Researcher: The target is the transcription regulator PadR N-terminal domain-containing protein from Atribacterota.

Target sequence: MTNTVQNFPSGRPGVQRILEPILLLFLTEKPSYGYELLERIRNVIPGWEEPDVGALYRFLRRLEKEQLLISNWSVEKIGPARRVYHITECGKKYLQLWMERLEKNRQLIDSILDHYKKIDISKTPKN

Starting minibinder: SLEDRVEKIDDLEDLIDEIEDEEFADALEELLDRGYRAAFFIDIPVSEALAEARERGEEVDPEEVGEEFEAELEKEFRKEAVEIIRKYAQ

Here is the predicted structure of the unmutated complex.
């Protein structure tokens, strides 16, 4: 798919795809349940419009189907039962590949922006 | 048939991409949104069922209870999906 390039410059479809590495990153830090993940997104990436709960569940289900994470029902001594997600070893490897891809894209974006900053558009030829 | 292609909520995504009738696709998309939202909140009824079993002194496996609620959700989802398919794929 072409989502990696579209994720950064186009502004629309790419935001949804980047949710996958974000979820895996948070689960690497600690296991979490769905609502907790939503709160963690809100707290760590301010200004980024959080996904709705259906979209979040959709990504979690996809990642589990691909064996990048697993889940189980957990009941604490006090409190409700939660479906808790855990990243797998395959998930950690997939996350690493995503981070490498993001780093390459960041370098490309930086190069483009640096080039633009060196151009004085007010002095370019008028048509 | 189209009915045979929809057993789980996830199956509907692939089907919607193939549908050219905008009204038909919209009806299925609306169902999909409701299904995913219901699945996200399934912790609530599962927690209630587990709490009730414990008050009765019953020992139940949370994984089995969770799976039962998920299966019932998928069953209700499929029932609605079939109704929509029969309405528009006539």

Modeller: Every structure and binding outcome here is a computed prediction, not a measurement.

Researcher: Does changing the binder's Glu13 to Asp hurt or help binding?

Modeller: It is predicted to help. In helix 1, Glu13 lies against the target's Arg58 and forms a salt bridge with it. Asp keeps both contacts and also pairs with target Arg62, so the shorter acid may sit better between the two arginines. Elsewhere, binder Phe40 gains contact with target Tyr35. This mutant becomes the working design.

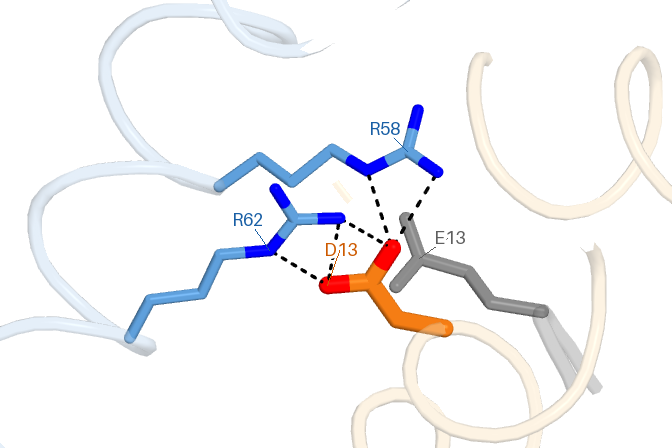
Glu13 to Asp, with the old side chain gray, the new one orange, and target Arg58 and Arg62 blue. Throughout, dashed lines are the polar contacts of just the one model drawn; the discussion ignores those that don't recur across predictions.

Researcher: Gain, loss or no change from Phe41 to Tyr?

Modeller: No predicted change. Either ring at this helix 2 position rests on the target's Val53, and the added hydroxyl finds no new partner. Phe41 stays.

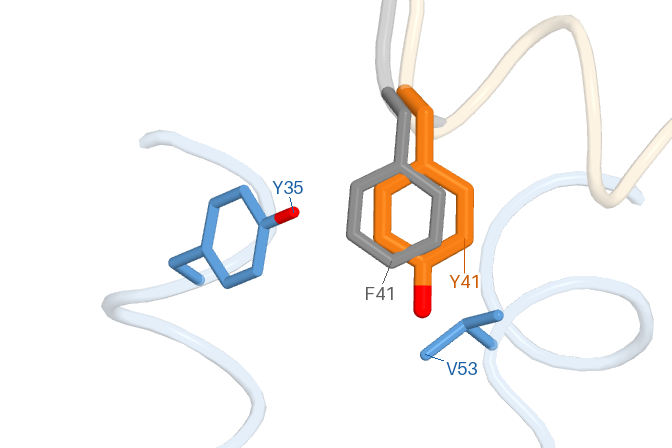
Phe41 to Tyr, with target Tyr35 and Val53.

Researcher: Does the Ala25 to Ile mutant bind more tightly than the working design?

Modeller: No, about as tightly in the prediction. This helix 2 residue makes no lasting contact with the target in either form, so the extra hydrocarbon apparently adds nothing to the interface. Ala25 stays.

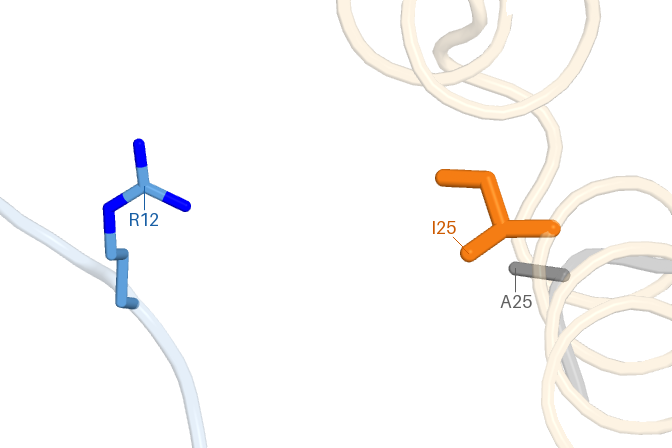
Ala25 to Ile, with target Arg12.

Researcher: Is Ser47 to Ile an upgrade or a downgrade?

Modeller: A predicted downgrade. Ser47, in helix 2, meets a target loop, touching Pro80 and hydrogen bonding to the backbone of Ala81. Ile still touches the proline but has no hydroxyl, and the missing hydrogen bond is the likely cost. The substitution is dropped.

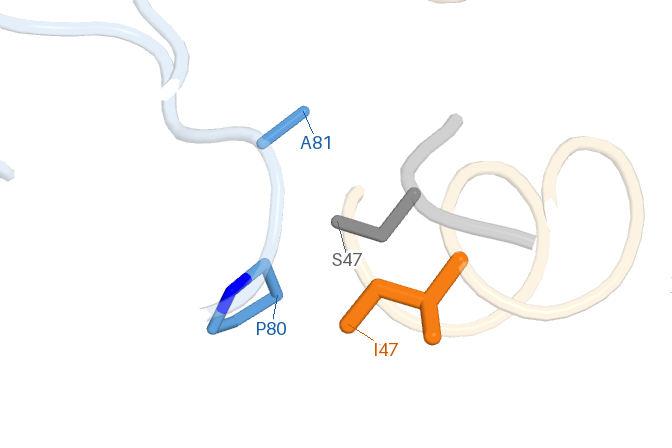
Ser47 to Ile, with target Pro80 and Ala81.

Researcher: Good or bad for binding: Ala39 to Gly?

Modeller: Good, as modelled. The methyl of Ala39, in helix 2, presses on the target's Tyr57, whereas Gly only grazes it. The contacts don't explain the gain, and glycine usually costs helix stability. Perhaps the extra room lets neighboring side chains settle around the tyrosine. Gly39 joins the working design.

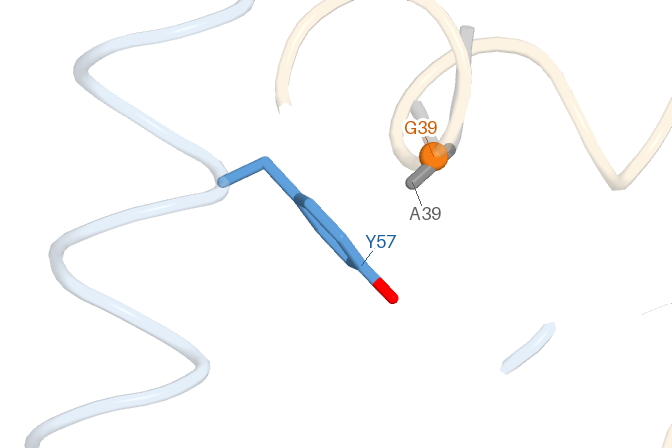
Ala39 to Gly, with target Tyr57.

Researcher: Is the Ser47 to Thr mutant predicted to bind more strongly?

Modeller: No, it appears comparable. Thr keeps both the contact with target Pro80 and the hydrogen bond to the backbone of target Ala81. Since Thr is branched like Ile, this suggests that the hydroxyl matters more here than branching does. The working design keeps Ser47.

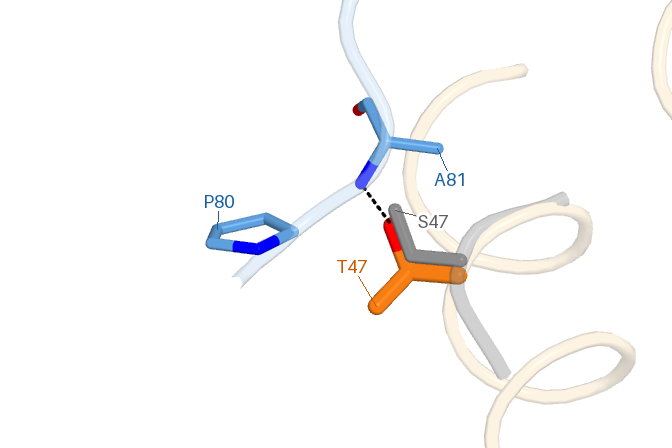
Ser47 to Thr, with target Pro80 and Ala81.

Researcher: Does Glu63 to Gln hurt or help?

Modeller: Neither, by the prediction. Glu63, in helix 3, leans on the target's Trp73 and hydrogen bonds to its backbone. The neutral amide does the same, so the charge seems dispensable. Binder Glu70 also gains contact with that tryptophan, without evident benefit. Glu63 stays.

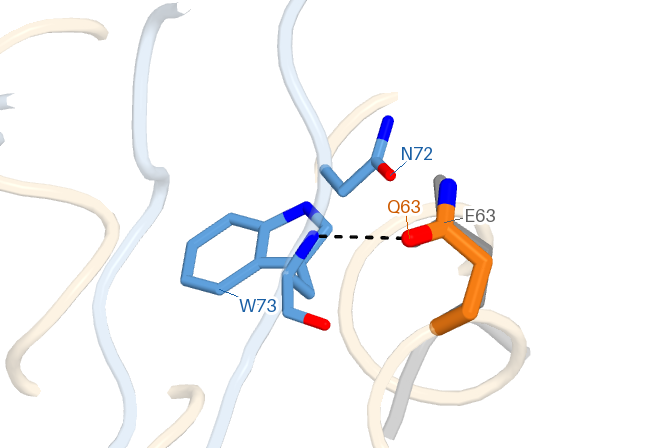
Glu63 to Gln, with target Asn72 and Trp73.

Researcher: Gain, loss or no change from Asp33 to Trp?

Modeller: No change in computed binding. Asp33, in helix 2, only brushes the target's Arg58, while Trp covers target Gly54, Ala55 and Arg58. Binder Asp43 gains a hydrogen bond to the backbone of target Arg83, and binder Glu74 a salt bridge with target Arg61. However, binder Glu29 loses its salt bridge with target Arg58, so the gains and the loss may cancel. Asp33 stays.

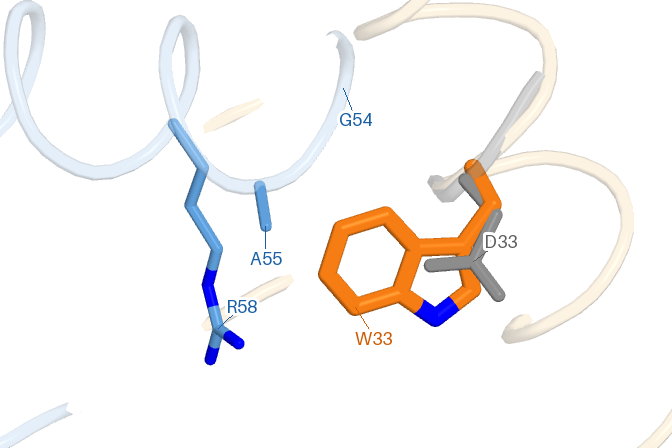
Asp33 to Trp, with target Gly54, Ala55 and Arg58.

Researcher: Does the Glu63 to Asp mutant bind more tightly?

Modeller: No, it is expected to bind about as tightly. The shorter acid no longer leans on the target's Trp73 but still hydrogen bonds to its backbone. Glu, Gln and Asp all make that bond, which may be why they fare alike. Glu63 is retained.

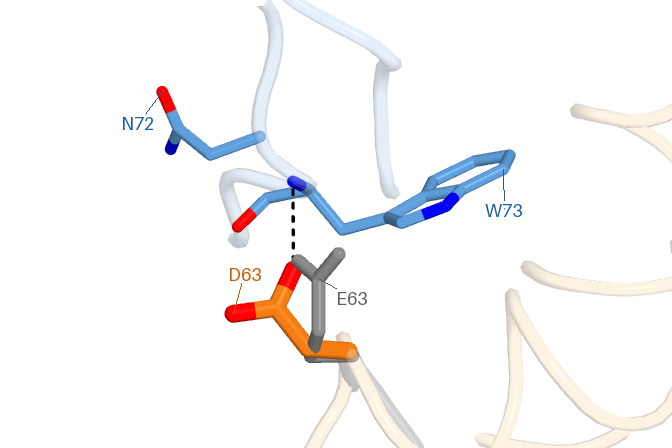
Glu63 to Asp, with target Asn72 and Trp73.

Researcher: With Gly39 now in the binder, is Phe41 to Tyr an upgrade or a downgrade?

Modeller: Neither; a predicted sideways move. Both rings again contact the target's Val53, and the hydroxyl still has no apparent job. Phe41 remains.

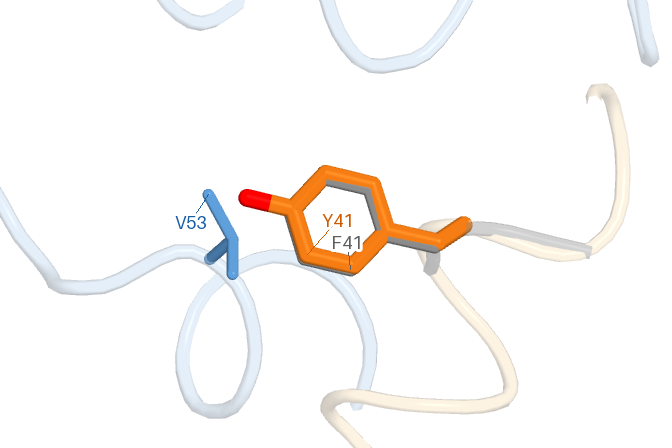
Phe41 to Tyr, with target Val53.

Researcher: Good or bad for binding: Asp43 to Thr, Ser47 to Thr, Leu50 to Ile and Pro62 to Ala together?

Modeller: Good, in the prediction. In helix 2, Thr43 keeps the aspartate's contact with target Trp73, gives up target Arg82 and adds a hydrogen bond to the backbone of target Ala81. Thr47 preserves the serine's contacts, and Ile50, like Leu, only skims target Val75 and Ala81. In helix 3, Pro62 touches target Val75, while Ala reaches target Trp73 too.

Elsewhere, binder Arg54 now contacts target Lys77 and bonds to the backbone of target Glu76, and binder Glu63 meets target Asn72. A closer fit along this strand and loop is plausible, though no single substitution can take the credit. All four enter the working design.

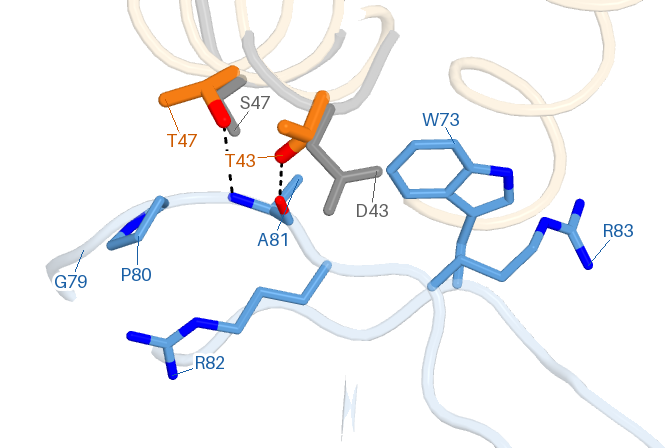
Asp43 to Thr and Ser47 to Thr, with target Trp73 and Gly79 through Arg83.

Researcher: Is the mutant with Leu32 to Gln, Arg37 to Asn, Glu63 to Phe and Glu70 to Met predicted to bind more strongly?

Modeller: No, it is predicted to bind far more weakly. It cannot be placed reliably on the target, so its contacts are unknown. In the working design, Leu32 hardly reaches target Arg58, while Arg37 pairs with target Asp52 and touches target Val53. Binder Glu63 and Glu70 both hydrogen bond to target Trp73, and Glu70 also pairs with target Arg83. Losing several polar links could explain the drop, but the blame can't be divided. None is kept.

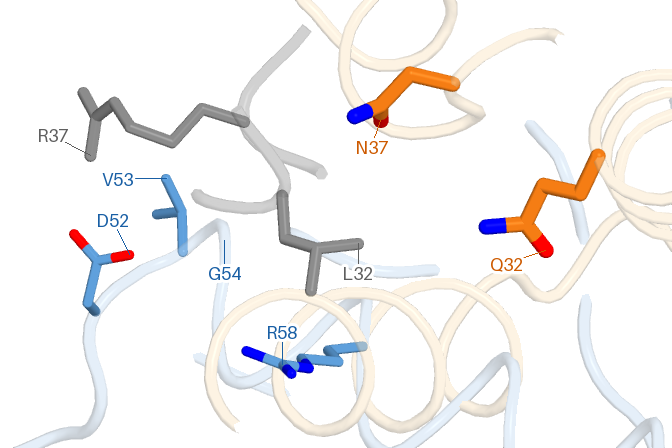
Arg37 to Asn and Leu32 to Gln, laid onto the working design's pose, with target Asp52, Val53, Gly54 and Arg58.

Researcher: Does Phe40 to Ile hurt or help?

Modeller: It hurts predicted binding greatly. From helix 2, Phe40 spans the target's Gly34, Tyr35, Val53 and Tyr57. Ile keeps only the latter two. Being hydrophobic is apparently not enough, and this site seems to need the reach and flat face of the ring. Phe40 stays.

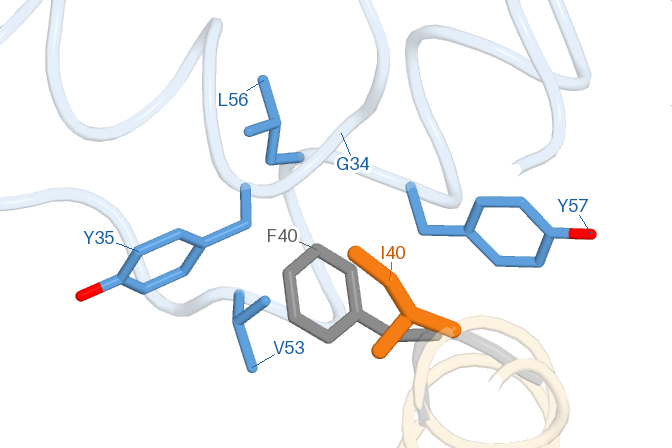
Phe40 to Ile, with target Gly34, Tyr35, Val53, Leu56 and Tyr57.

Researcher: Gain, loss or no change from Asp10 to Leu, Glu29 to Ile, Tyr36 to Phe and Glu67 to Asp?

Modeller: A large predicted loss. Asp10 in helix 1 and Glu29 in helix 2 form salt bridges with target Arg61 and Arg58 respectively, and their hydrophobic replacements hold no stable contact. Phe36 keeps the tyrosine's contacts with target Gly54, Tyr57 and Arg58 but loses Arg61. In helix 3, Asp67 turns a marginal contact with target Arg83 into a salt bridge.

Binder Asp13 also stops resting on target Arg58, binder Asp14 loses its salt bridge with target Lys65, and binder Arg54 no longer lies against target Lys77. Poorer charge pairing with the target's basic helix is a likely cause, though no substitution is isolated. The mutant is discarded.

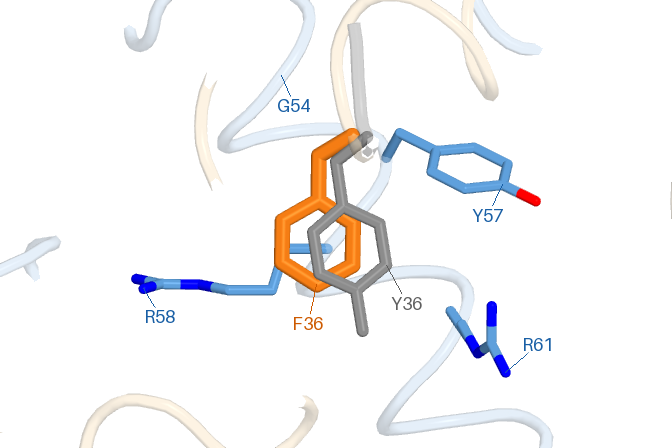
Tyr36 to Phe, with target Gly54, Tyr57, Arg58 and Arg61.

Researcher: Does the Ile16 to Trp mutant bind more tightly?

Modeller: No, less tightly, as computed. Both side chains at this helix 1 position make only glancing contact with target Arg58. The losses lie elsewhere: binder Glu29 no longer pairs with that arginine, and binder Ala62 parts from target Trp73. The bulky indole may disturb how the binder's helices sit together. Ile16 stays.

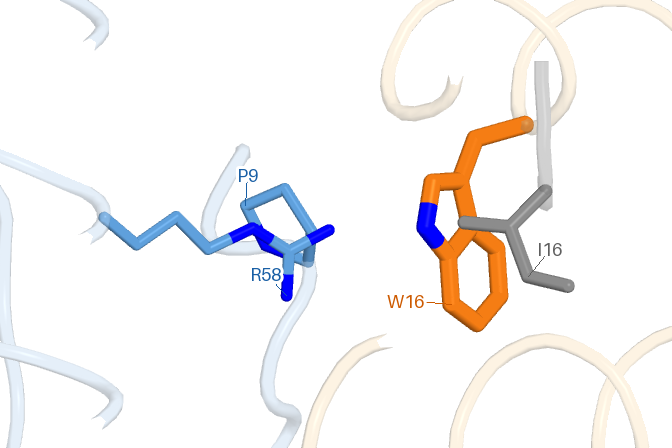
Ile16 to Trp, with target Pro9 and Arg58.

Researcher: Is combining Asp10 to Glu, Phe40 to Thr, Gly66 to Met and Glu70 to Lys an upgrade or a downgrade?

Modeller: A steep predicted downgrade. No trustworthy bound arrangement emerges, so only the old contacts offer clues. Thr40 removes the ring that Ile could not replace. Lys70 puts a positive charge where an acid pairs with target Arg83, Met66 adds bulk near target Trp73, and Glu10 lengthens the partner of target Arg61. Any of these could contribute, and none is carried forward.

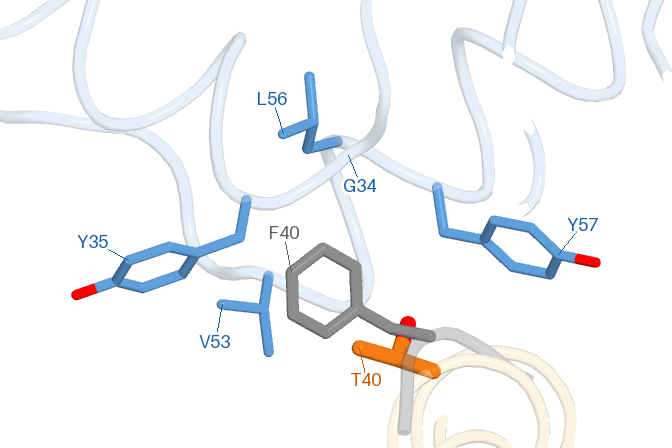
Phe40 to Thr, laid onto the working design's pose, with target Gly34, Tyr35, Val53, Leu56 and Tyr57.

Researcher: Good or bad for binding: Asp10 to Gln, Asp33 to Tyr, Ile50 to Glu and Arg54 to Lys?

Modeller: Very bad, by the prediction. Gln10 trades the salt bridge with target Arg61 for contact with target Lys65. Asp33, which by now pairs with target Arg58, becomes a Tyr that touches and hydrogen bonds to target Asp52. Glu50 remains as peripheral as Ile. Binder Arg54 lies against target Val75 and Lys77 and bonds to the backbones of target Glu76 and Lys77, and Lys keeps none of this despite its matching charge.

Binder Asp13 and Ala62 also lose their packing against target Arg58 and Trp73 respectively. The grip seems to loosen in two regions at once, with each substitution's share unknown. The working design is unchanged.

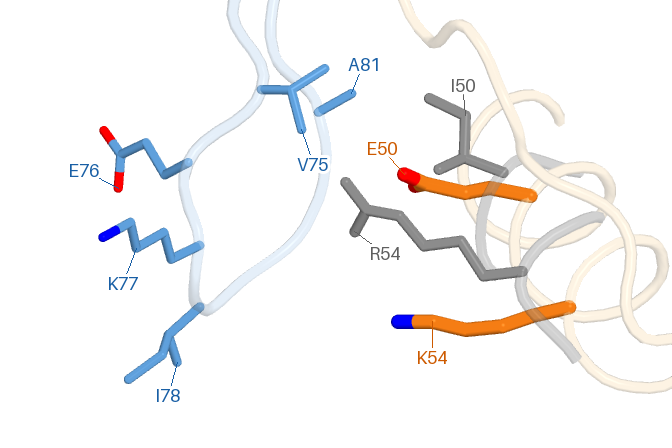
Arg54 to Lys and Ile50 to Glu, with target Val75 through Ile78 and Ala81.

Researcher: Which design comes out best overall?

Modeller: The one carrying Glu13 to Asp, Ala39 to Gly, Asp43 to Thr, Ser47 to Thr, Leu50 to Ile and Pro62 to Ala. Its predicted binding is far better than the starting design's, and its interface is modelled with confidence.

Its sequence: SLEDRVEKIDDLDDLIDEIEDEEFADALEELLDRGYRAGFFITIPVTEAIAEARERGEEVDAEEVGEEFEAELEKEFRKEAVEIIRKYAQ

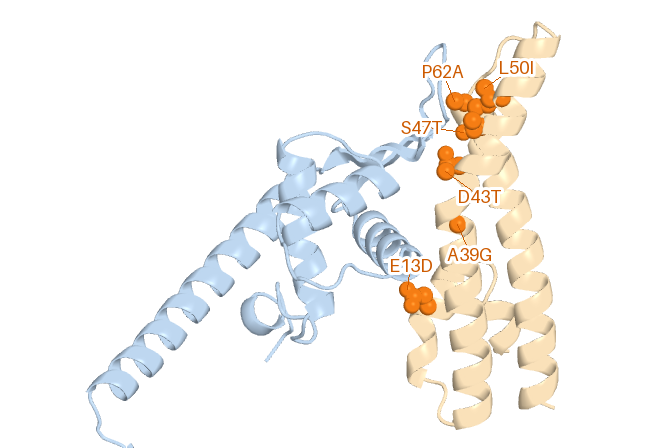
The whole final complex, with the target pale blue, the binder pale orange and side chains that differ from the start as orange spheres.

Researcher: What does this target want from a binder?

Modeller: The predictions favor an aromatic center, most clearly Phe at binder position 40, reaching across target Gly34, Tyr35, Val53 and Tyr57. Binder Tyr36 and Phe41 flank it, and Gly is preferred to Ala at 39.

They also favor acids at binder positions 10, 13, 14, 29 and 33, facing target Arg58, Arg61, Arg62 and Lys65, with Asp ahead of Glu at 13. Binder Arg37 and Glu70 complement target Asp52 and Arg83.

Along the target's strand and loop, they favor packing around Trp73 and hydrogen bonds to the backbone. The binder supplies those bonds through small hydroxyl side chains at 43 and 47, Arg at 54, and an acid or amide at 63.

They disfavor losing the ring at binder position 40 or the hydroxyl at 47, placing Trp at 16, and replacing several charged partners, although that last lesson rests on combined substitutions. Extra bulk at 25 or 33, or a hydroxyl at 41, brings no predicted benefit.